# Side-chain swaps in a minibinder against ribonuclease P protein

The target was the ribonuclease P protein component from Spirochaetaceae.

Target sequence: MKENLTKNERLGKKSDLNRIFANGNTSKCYGAKILFLKSSLTYSRFAITIVRKFGNAVERNYTKRIFREFFRKQKFSIKESYDIVFVVYPGDFSYQNRLEQFNLLIKRANLVKSH

Starting minibinder: GAEATKAEKLEIAQELYGRFQEIKELVDDEEDSELYLDAQVLLLDLFELINEMNEETTEEEYEEIDDIIEETAEVLDELEEAYQ

Predicted structure:
């Protein structure tokens, strides 16, 4: 694989975000929300945002880092050709709670690959 | 009553949305902006909460709506400063 996971799989351009927020599907659980939309790319892209009332900068950066790592570690199990945005809300959530939020939302969005 | 308060919050949210639509035209399509994504999420959450308002809406829920209004205005202030 020649592509950098973080660069090519990052979602952040205005036009891509506009398309997702206008046309995307939404699902939520306690503490997090997912927006997702099929794309024309051969791989999936990922963005994460944290509500601004969330913690201090260290806590926000840590939360972004673990969600990006969840995606990286599970990308072989996640369907290709989707643009995906995770929205994370504040709360007393452990690392394991956040992993459960990620997995639950991926499952609810039907983004787990079939065998 | 509850309907009048909902109408007031909706008017405020619509004004914030109008500000976003104006700044949206100025944001560079090639530039990654966390503030732009933040504004989109805040507005989405704001309208969702306002639309759910009814006679059973709690004081805590009213405070949450007001907090999101303030945060949205702050994010829009920052965006407008960066791109104007």

All structures and changes in binding reported here were predicted by computation, and none was measured.

## 1. E34D+L37N

Binder E34 formed a salt bridge with target K64, and binder L37 rested against target L17, F21 and T49. The pair was flagged for a large predicted affinity loss, so the starting design remained the reference, the best so far. No reliable pose emerged. A shorter acid may have missed K64, or a polar amide may have suited the largely hydrophobic patch poorly.

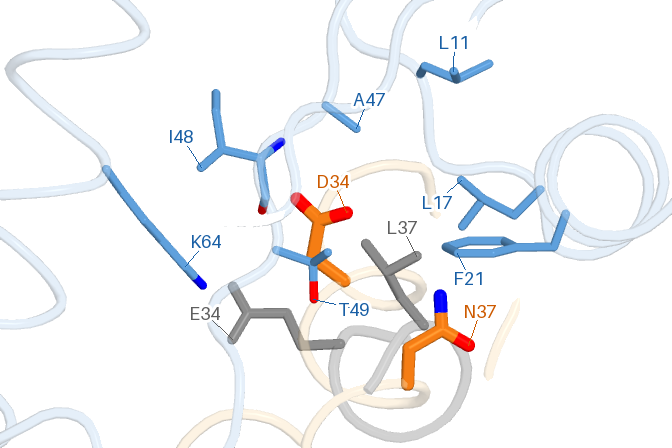
Binder swaps L37N and E34D near target L17, F21, T49 and K64, with old side chains gray, new ones orange and target residues blue. Here and below, any dashes link polar atoms that lie close in one sampled model; the description keeps to bonds found in a majority of the models.

## 2. V27A+I68V

Binder loop residue V27 touched target K14 and hydrogen-bonded to it through the backbone; I68, in helix 3, had no consistent contact. The mutant was predicted to be a tighter partner and became the reference. A27 still touched K14, while the backbone bonds to that lysine shifted to binder D28, E31 and D32. The loop may have settled better, though neither swap was tested alone.

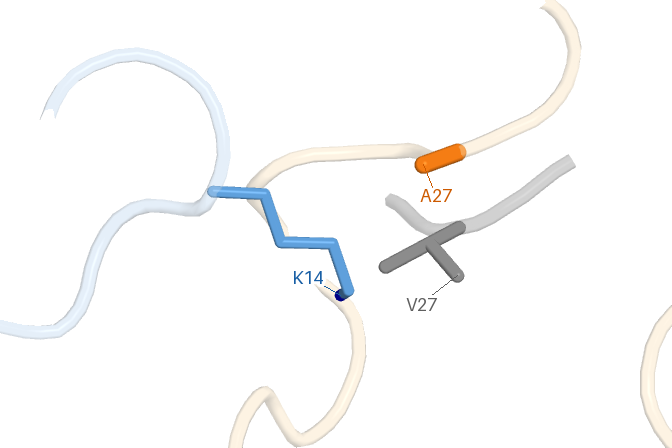
Binder swap V27A beside target K14.

## 3. D32V+Q40L

Binder D32 made a backbone hydrogen bond to target K14, while Q40 bonded to target N18 and touched F21. Introduced together, the swaps produced a predicted gain in binding and were carried forward. V32 lay against K14 and paired its backbone with target G12, and L40 covered target L17 and F21. Both added hydrophobic contact, so either could have helped.

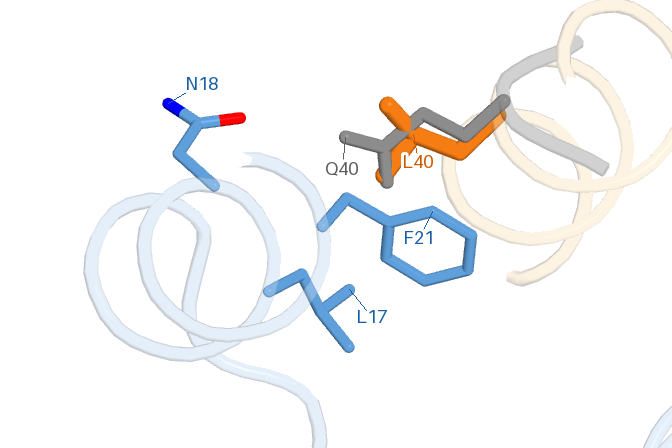
Binder swap Q40L with target L17, N18 and F21.

## 4. V41L

Binder V41, in helix 2, sat among target F21, T49, V51 and V87. After V41L, the predicted affinity was far lower, and the swap was dropped. The mutant could not be placed with confidence, suggesting that this enclosed site lacked room for leucine.

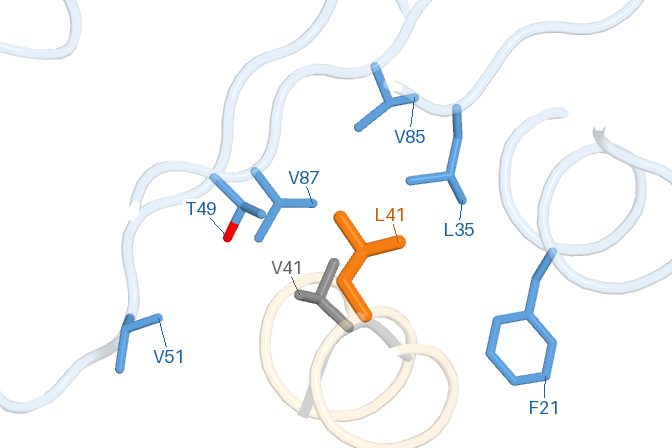
Binder swap V41L among target F21, T49, V51 and V87.

## 5. E30K+L37I

Binder E30 paired its backbone with target K14, and L37 touched target L17, F21 and T49. With both swaps, modelled engagement was impaired, and the reference stood. K30 kept the backbone bond, but I37 lost F21. Isoleucine's branching may have fitted poorly, or the added positive charge may have been unwelcome near the target's lysines.

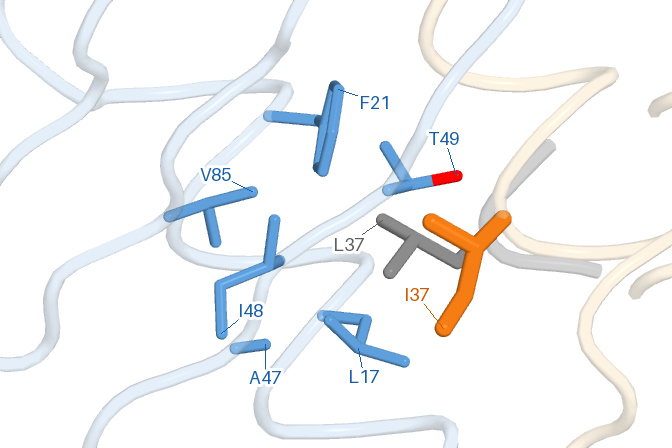
Binder swap L37I facing target L17, F21 and T49.

## 6. L42K+E74R

Binder L42 leaned on target V51, while E74 had no lasting contact. When both swaps were applied, predicted binding went down sharply, and they were discarded. K42 only grazed target R52, R74 came close to target K53, and binder D38 and E71 lost hydrogen bonds. Repulsion from this basic target loop was a likely cause.

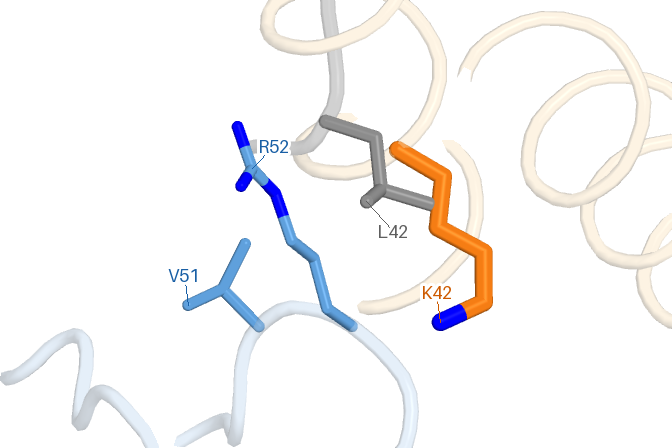
Binder swap L42K beside target V51 and R52.

## 7. L40A

Binder L40 covered target L17 and F21. The swap was flagged for a predicted affinity loss, so leucine stayed. A40 reached only F21, and the binder's loop rearranged, with V32 losing its hold on target G12 and K14. This single change suggested that the position needed enough hydrophobic length to reach L17.

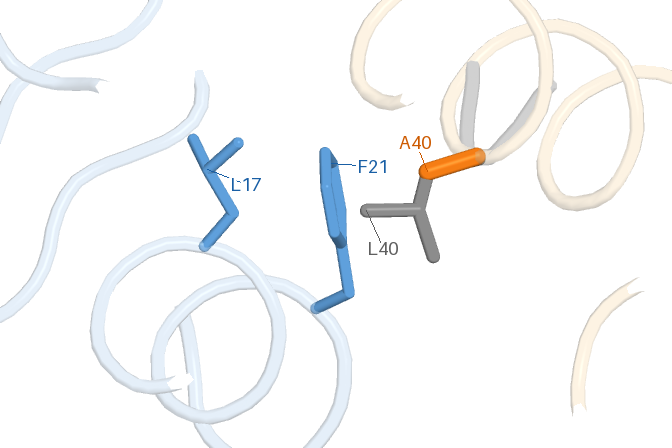
Binder swap L40A facing target L17 and F21.

## 8. E34N+Y36Q

Binder E34 paired with target K64, while Y36 lay along target K14 and N18 and hydrogen-bonded to the latter. The mutant was predicted to be a much looser partner and was set aside. Its pose was uncertain. Removing the charge or the aromatic ring could each have been responsible.

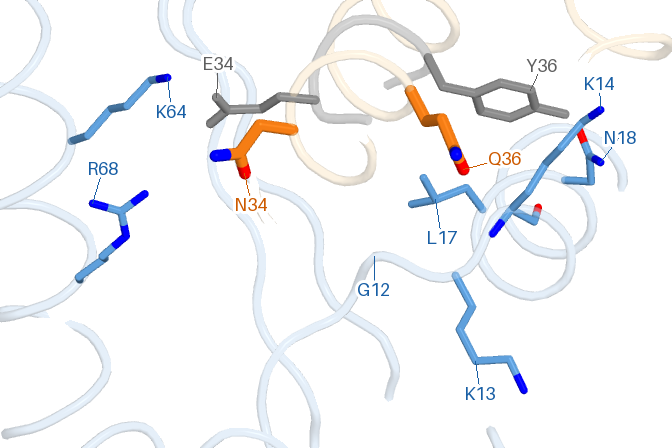
Binder swaps Y36Q and E34N near target K14, L17, N18 and K64.

## 9. D45R

Binder D45 formed salt bridges with target K33 and R52, and both touched and hydrogen-bonded to target Y89. Introduced into the reference, D45R produced a large loss in predicted binding and was not kept. R45 retained only the packing against Y89, and binder D38 and E71 again lost hydrogen bonds. A positive charge between two basic residues probably turned attraction into repulsion.

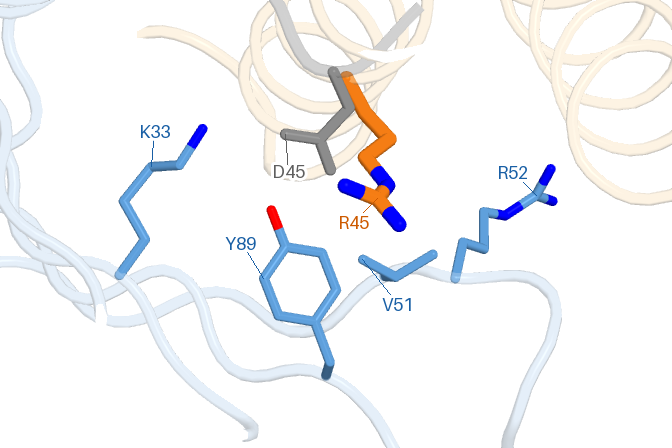
Binder swap D45R among target K33, R52 and Y89.

## 10. E31L

Binder loop residue E31 only brushed target G12 and K13. After E31L, the computed affinity was far lower, leaving the reference unchanged. L31 found no stable contact, the pose shifted, and binder A27 and V32 lost their backbone bonds to the target. The glutamate's own contacts did not explain so large an effect; it may have supported the loop's shape or the overall charge match.

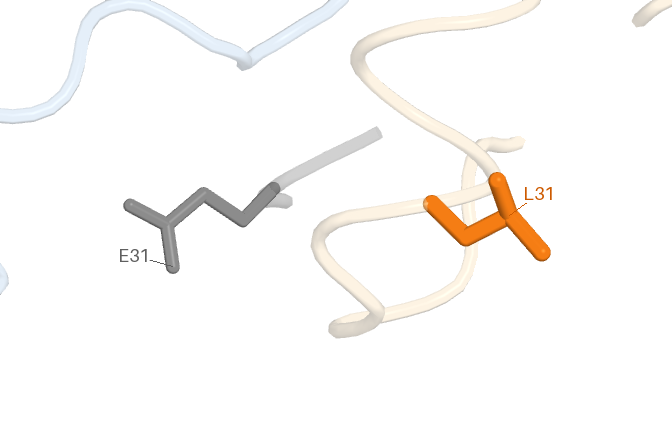
Binder swap E31L, with the reference overlaid on the mutant's pose and no target residue near enough to draw.

## 11. V32Q

Binder V32 rested on target K14 and shared a backbone hydrogen bond with target G12. With glutamine there, predicted engagement was severely impaired, so valine stayed. No dependable pose was found. Since aspartate had been tolerated earlier, glutamine's length was a likelier problem than polarity alone.

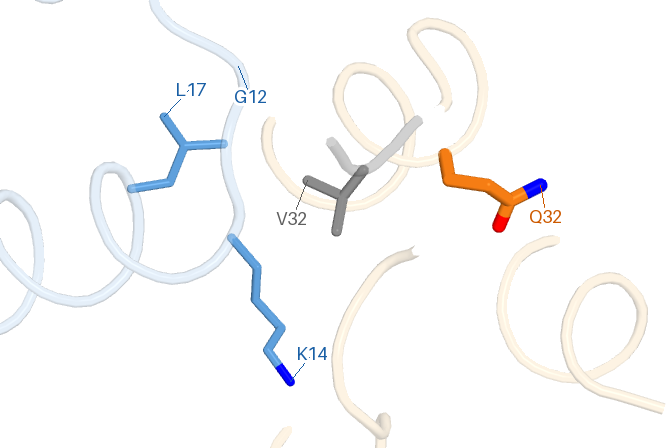
Binder swap V32Q near target G12, K14 and L17, with the mutant overlaid on the reference's pose.

## 12. D45S+E71K

Binder D45 engaged target K33, R52 and Y89, while E71 lay against target R52 and K53 and hydrogen-bonded to their backbone. With both swaps applied, predicted binding fell steeply, and neither was retained. S45 held no regular contact, and K71 scarcely reached K53. Removing both acids probably spoiled the match to this basic surface.

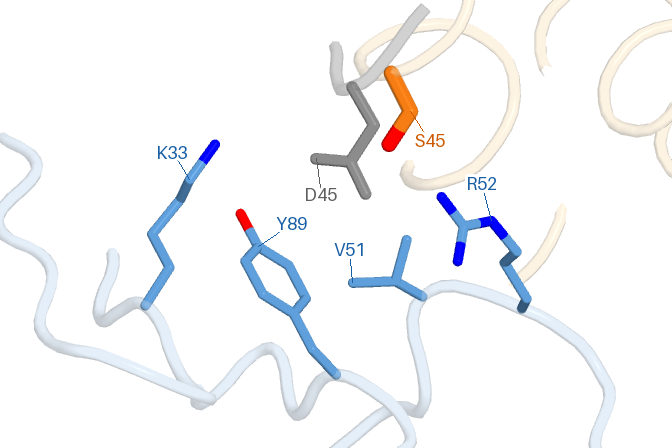
Binder swap D45S near target K33, R52 and Y89.

## 13. L37M+D45M

Binder L37 touched target L17, F21 and T49, and D45 bridged target K33 and R52. The pair was flagged for a predicted affinity loss and dropped. M37 preserved leucine's contacts, whereas M45 packed against target V51 and Y89 without the salt bridges. That pointed to the missing acid, consistent with the other swaps at 45, though M37 could not be cleared.

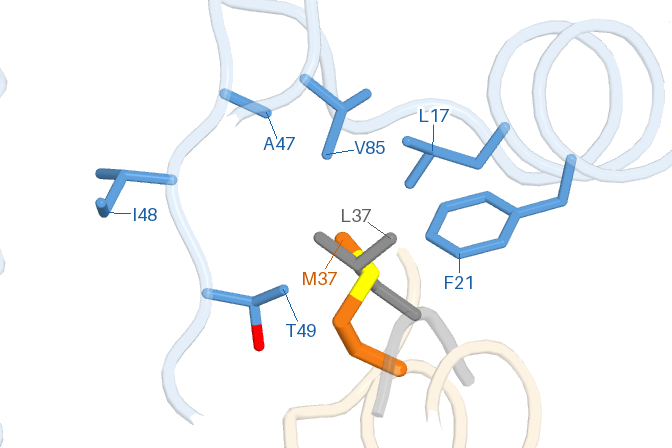
Binder swap L37M facing target L17, F21 and T49.

## 14. A27V+L40T

Binder A27 made a backbone hydrogen bond to target K14, and L40 spanned target L17 and F21. The mutant was predicted to be a looser partner, so the reference held. V27 added packing against K14, but T40, like alanine before it, missed L17. The shorter side chain at 40 was a plausible cause, although restoring valine at 27 may also have mattered.

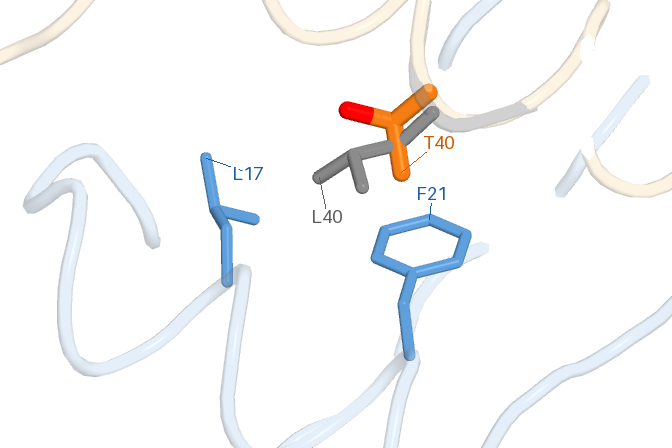
Binder swap L40T facing target L17 and F21.

## 15. V41A

Binder V41 contacted target F21, T49, V51 and V87. Introduced alone, V41A produced a predicted gain in binding, and the mutant became the reference. A41 touched only F21 and V87. Taken with the leucine result, this suggested a tight site where a smaller side chain let helix 2 seat more comfortably.

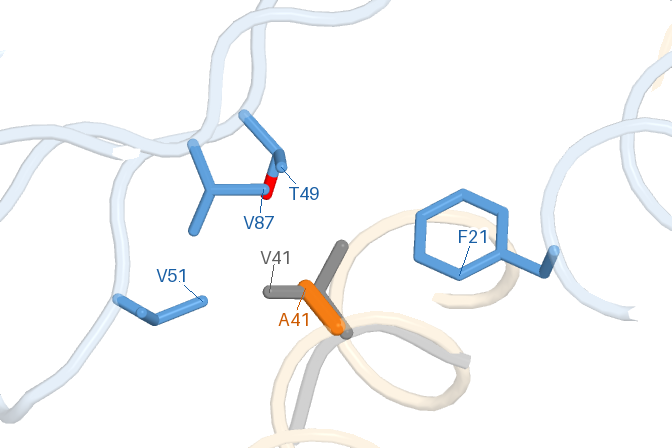
Binder swap V41A among target F21, T49, V51 and V87.

## 16. L44H+E81A

Binder L44 lay against target F21 and L35, while E81 had no persistent contact. After both swaps, the predicted affinity was higher, and they were kept. H44 retained leucine's partners, reached target T26 and K33, and hydrogen-bonded to K33; A81 stayed off the interface. A polar ring plausibly suited this edge of the hydrophobic patch, though its effect was not isolated.

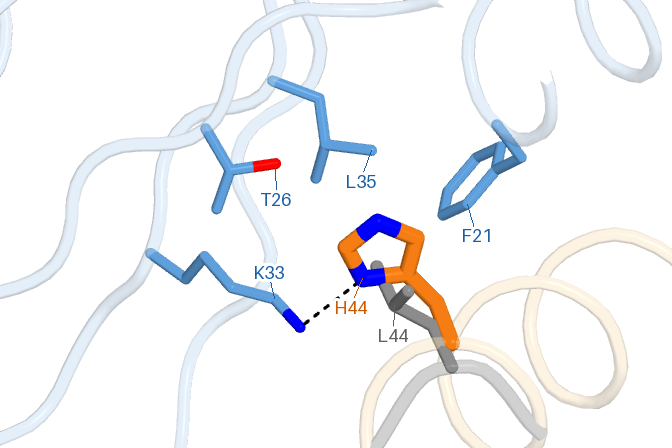
Binder swap L44H with target F21, T26, K33 and L35.

## The best design and what the predictions favored

Mutant 16 was the best overall, carrying V27A+D32V+Q40L+A41's parent swap V41A+L44H+I68V+E81A. It had a confidently modelled interface and was predicted to bind far better than the starting design.

Final minibinder: GAEATKAEKLEIAQELYGRFQEIKELADDEEVSELYLDALALLHDLFELINEMNEETTEEEYEEIDDVIEETAEVLDELEAAYQ

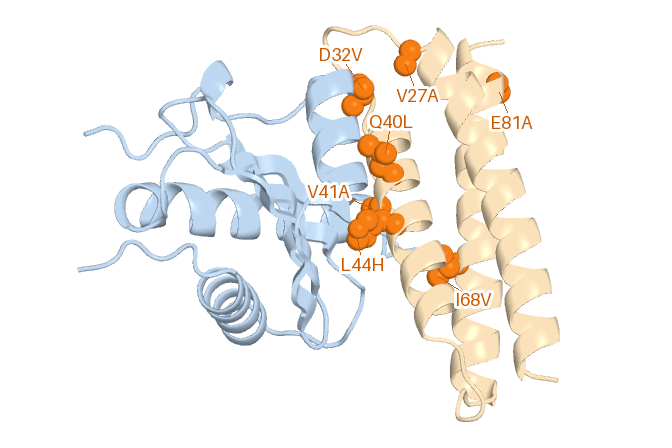
The final complex, with the target pale blue, the binder pale orange and side chains that differ from the start as orange spheres.

The predictions favored a closely fitted hydrophobic face on binder helix 2, laid over target L17, F21, T49 and V87. That meant leucine at binder 40, a small alanine at 41 and, on evidence from paired swaps only, leucine at 37 and histidine at 44.

Around that face, they favored acids opposite the target's basic residues. The clearest case was binder D45, between target K33 and R52. Paired swaps also supported binder E34 opposite target K64 and binder E71 at the target's R52–K53 loop. Near target G12 and K14, the preferred arrangement used backbone hydrogen bonds from the binder's loop, with glutamate at 31, a compact valine at 32 and Y36 alongside.

The changes to avoid were added positive charge near the target's lysines and arginines, removal of the acid at binder 45, bulk at 41, short side chains at 40, and leucine at 31 or glutamine at 32 in the loop.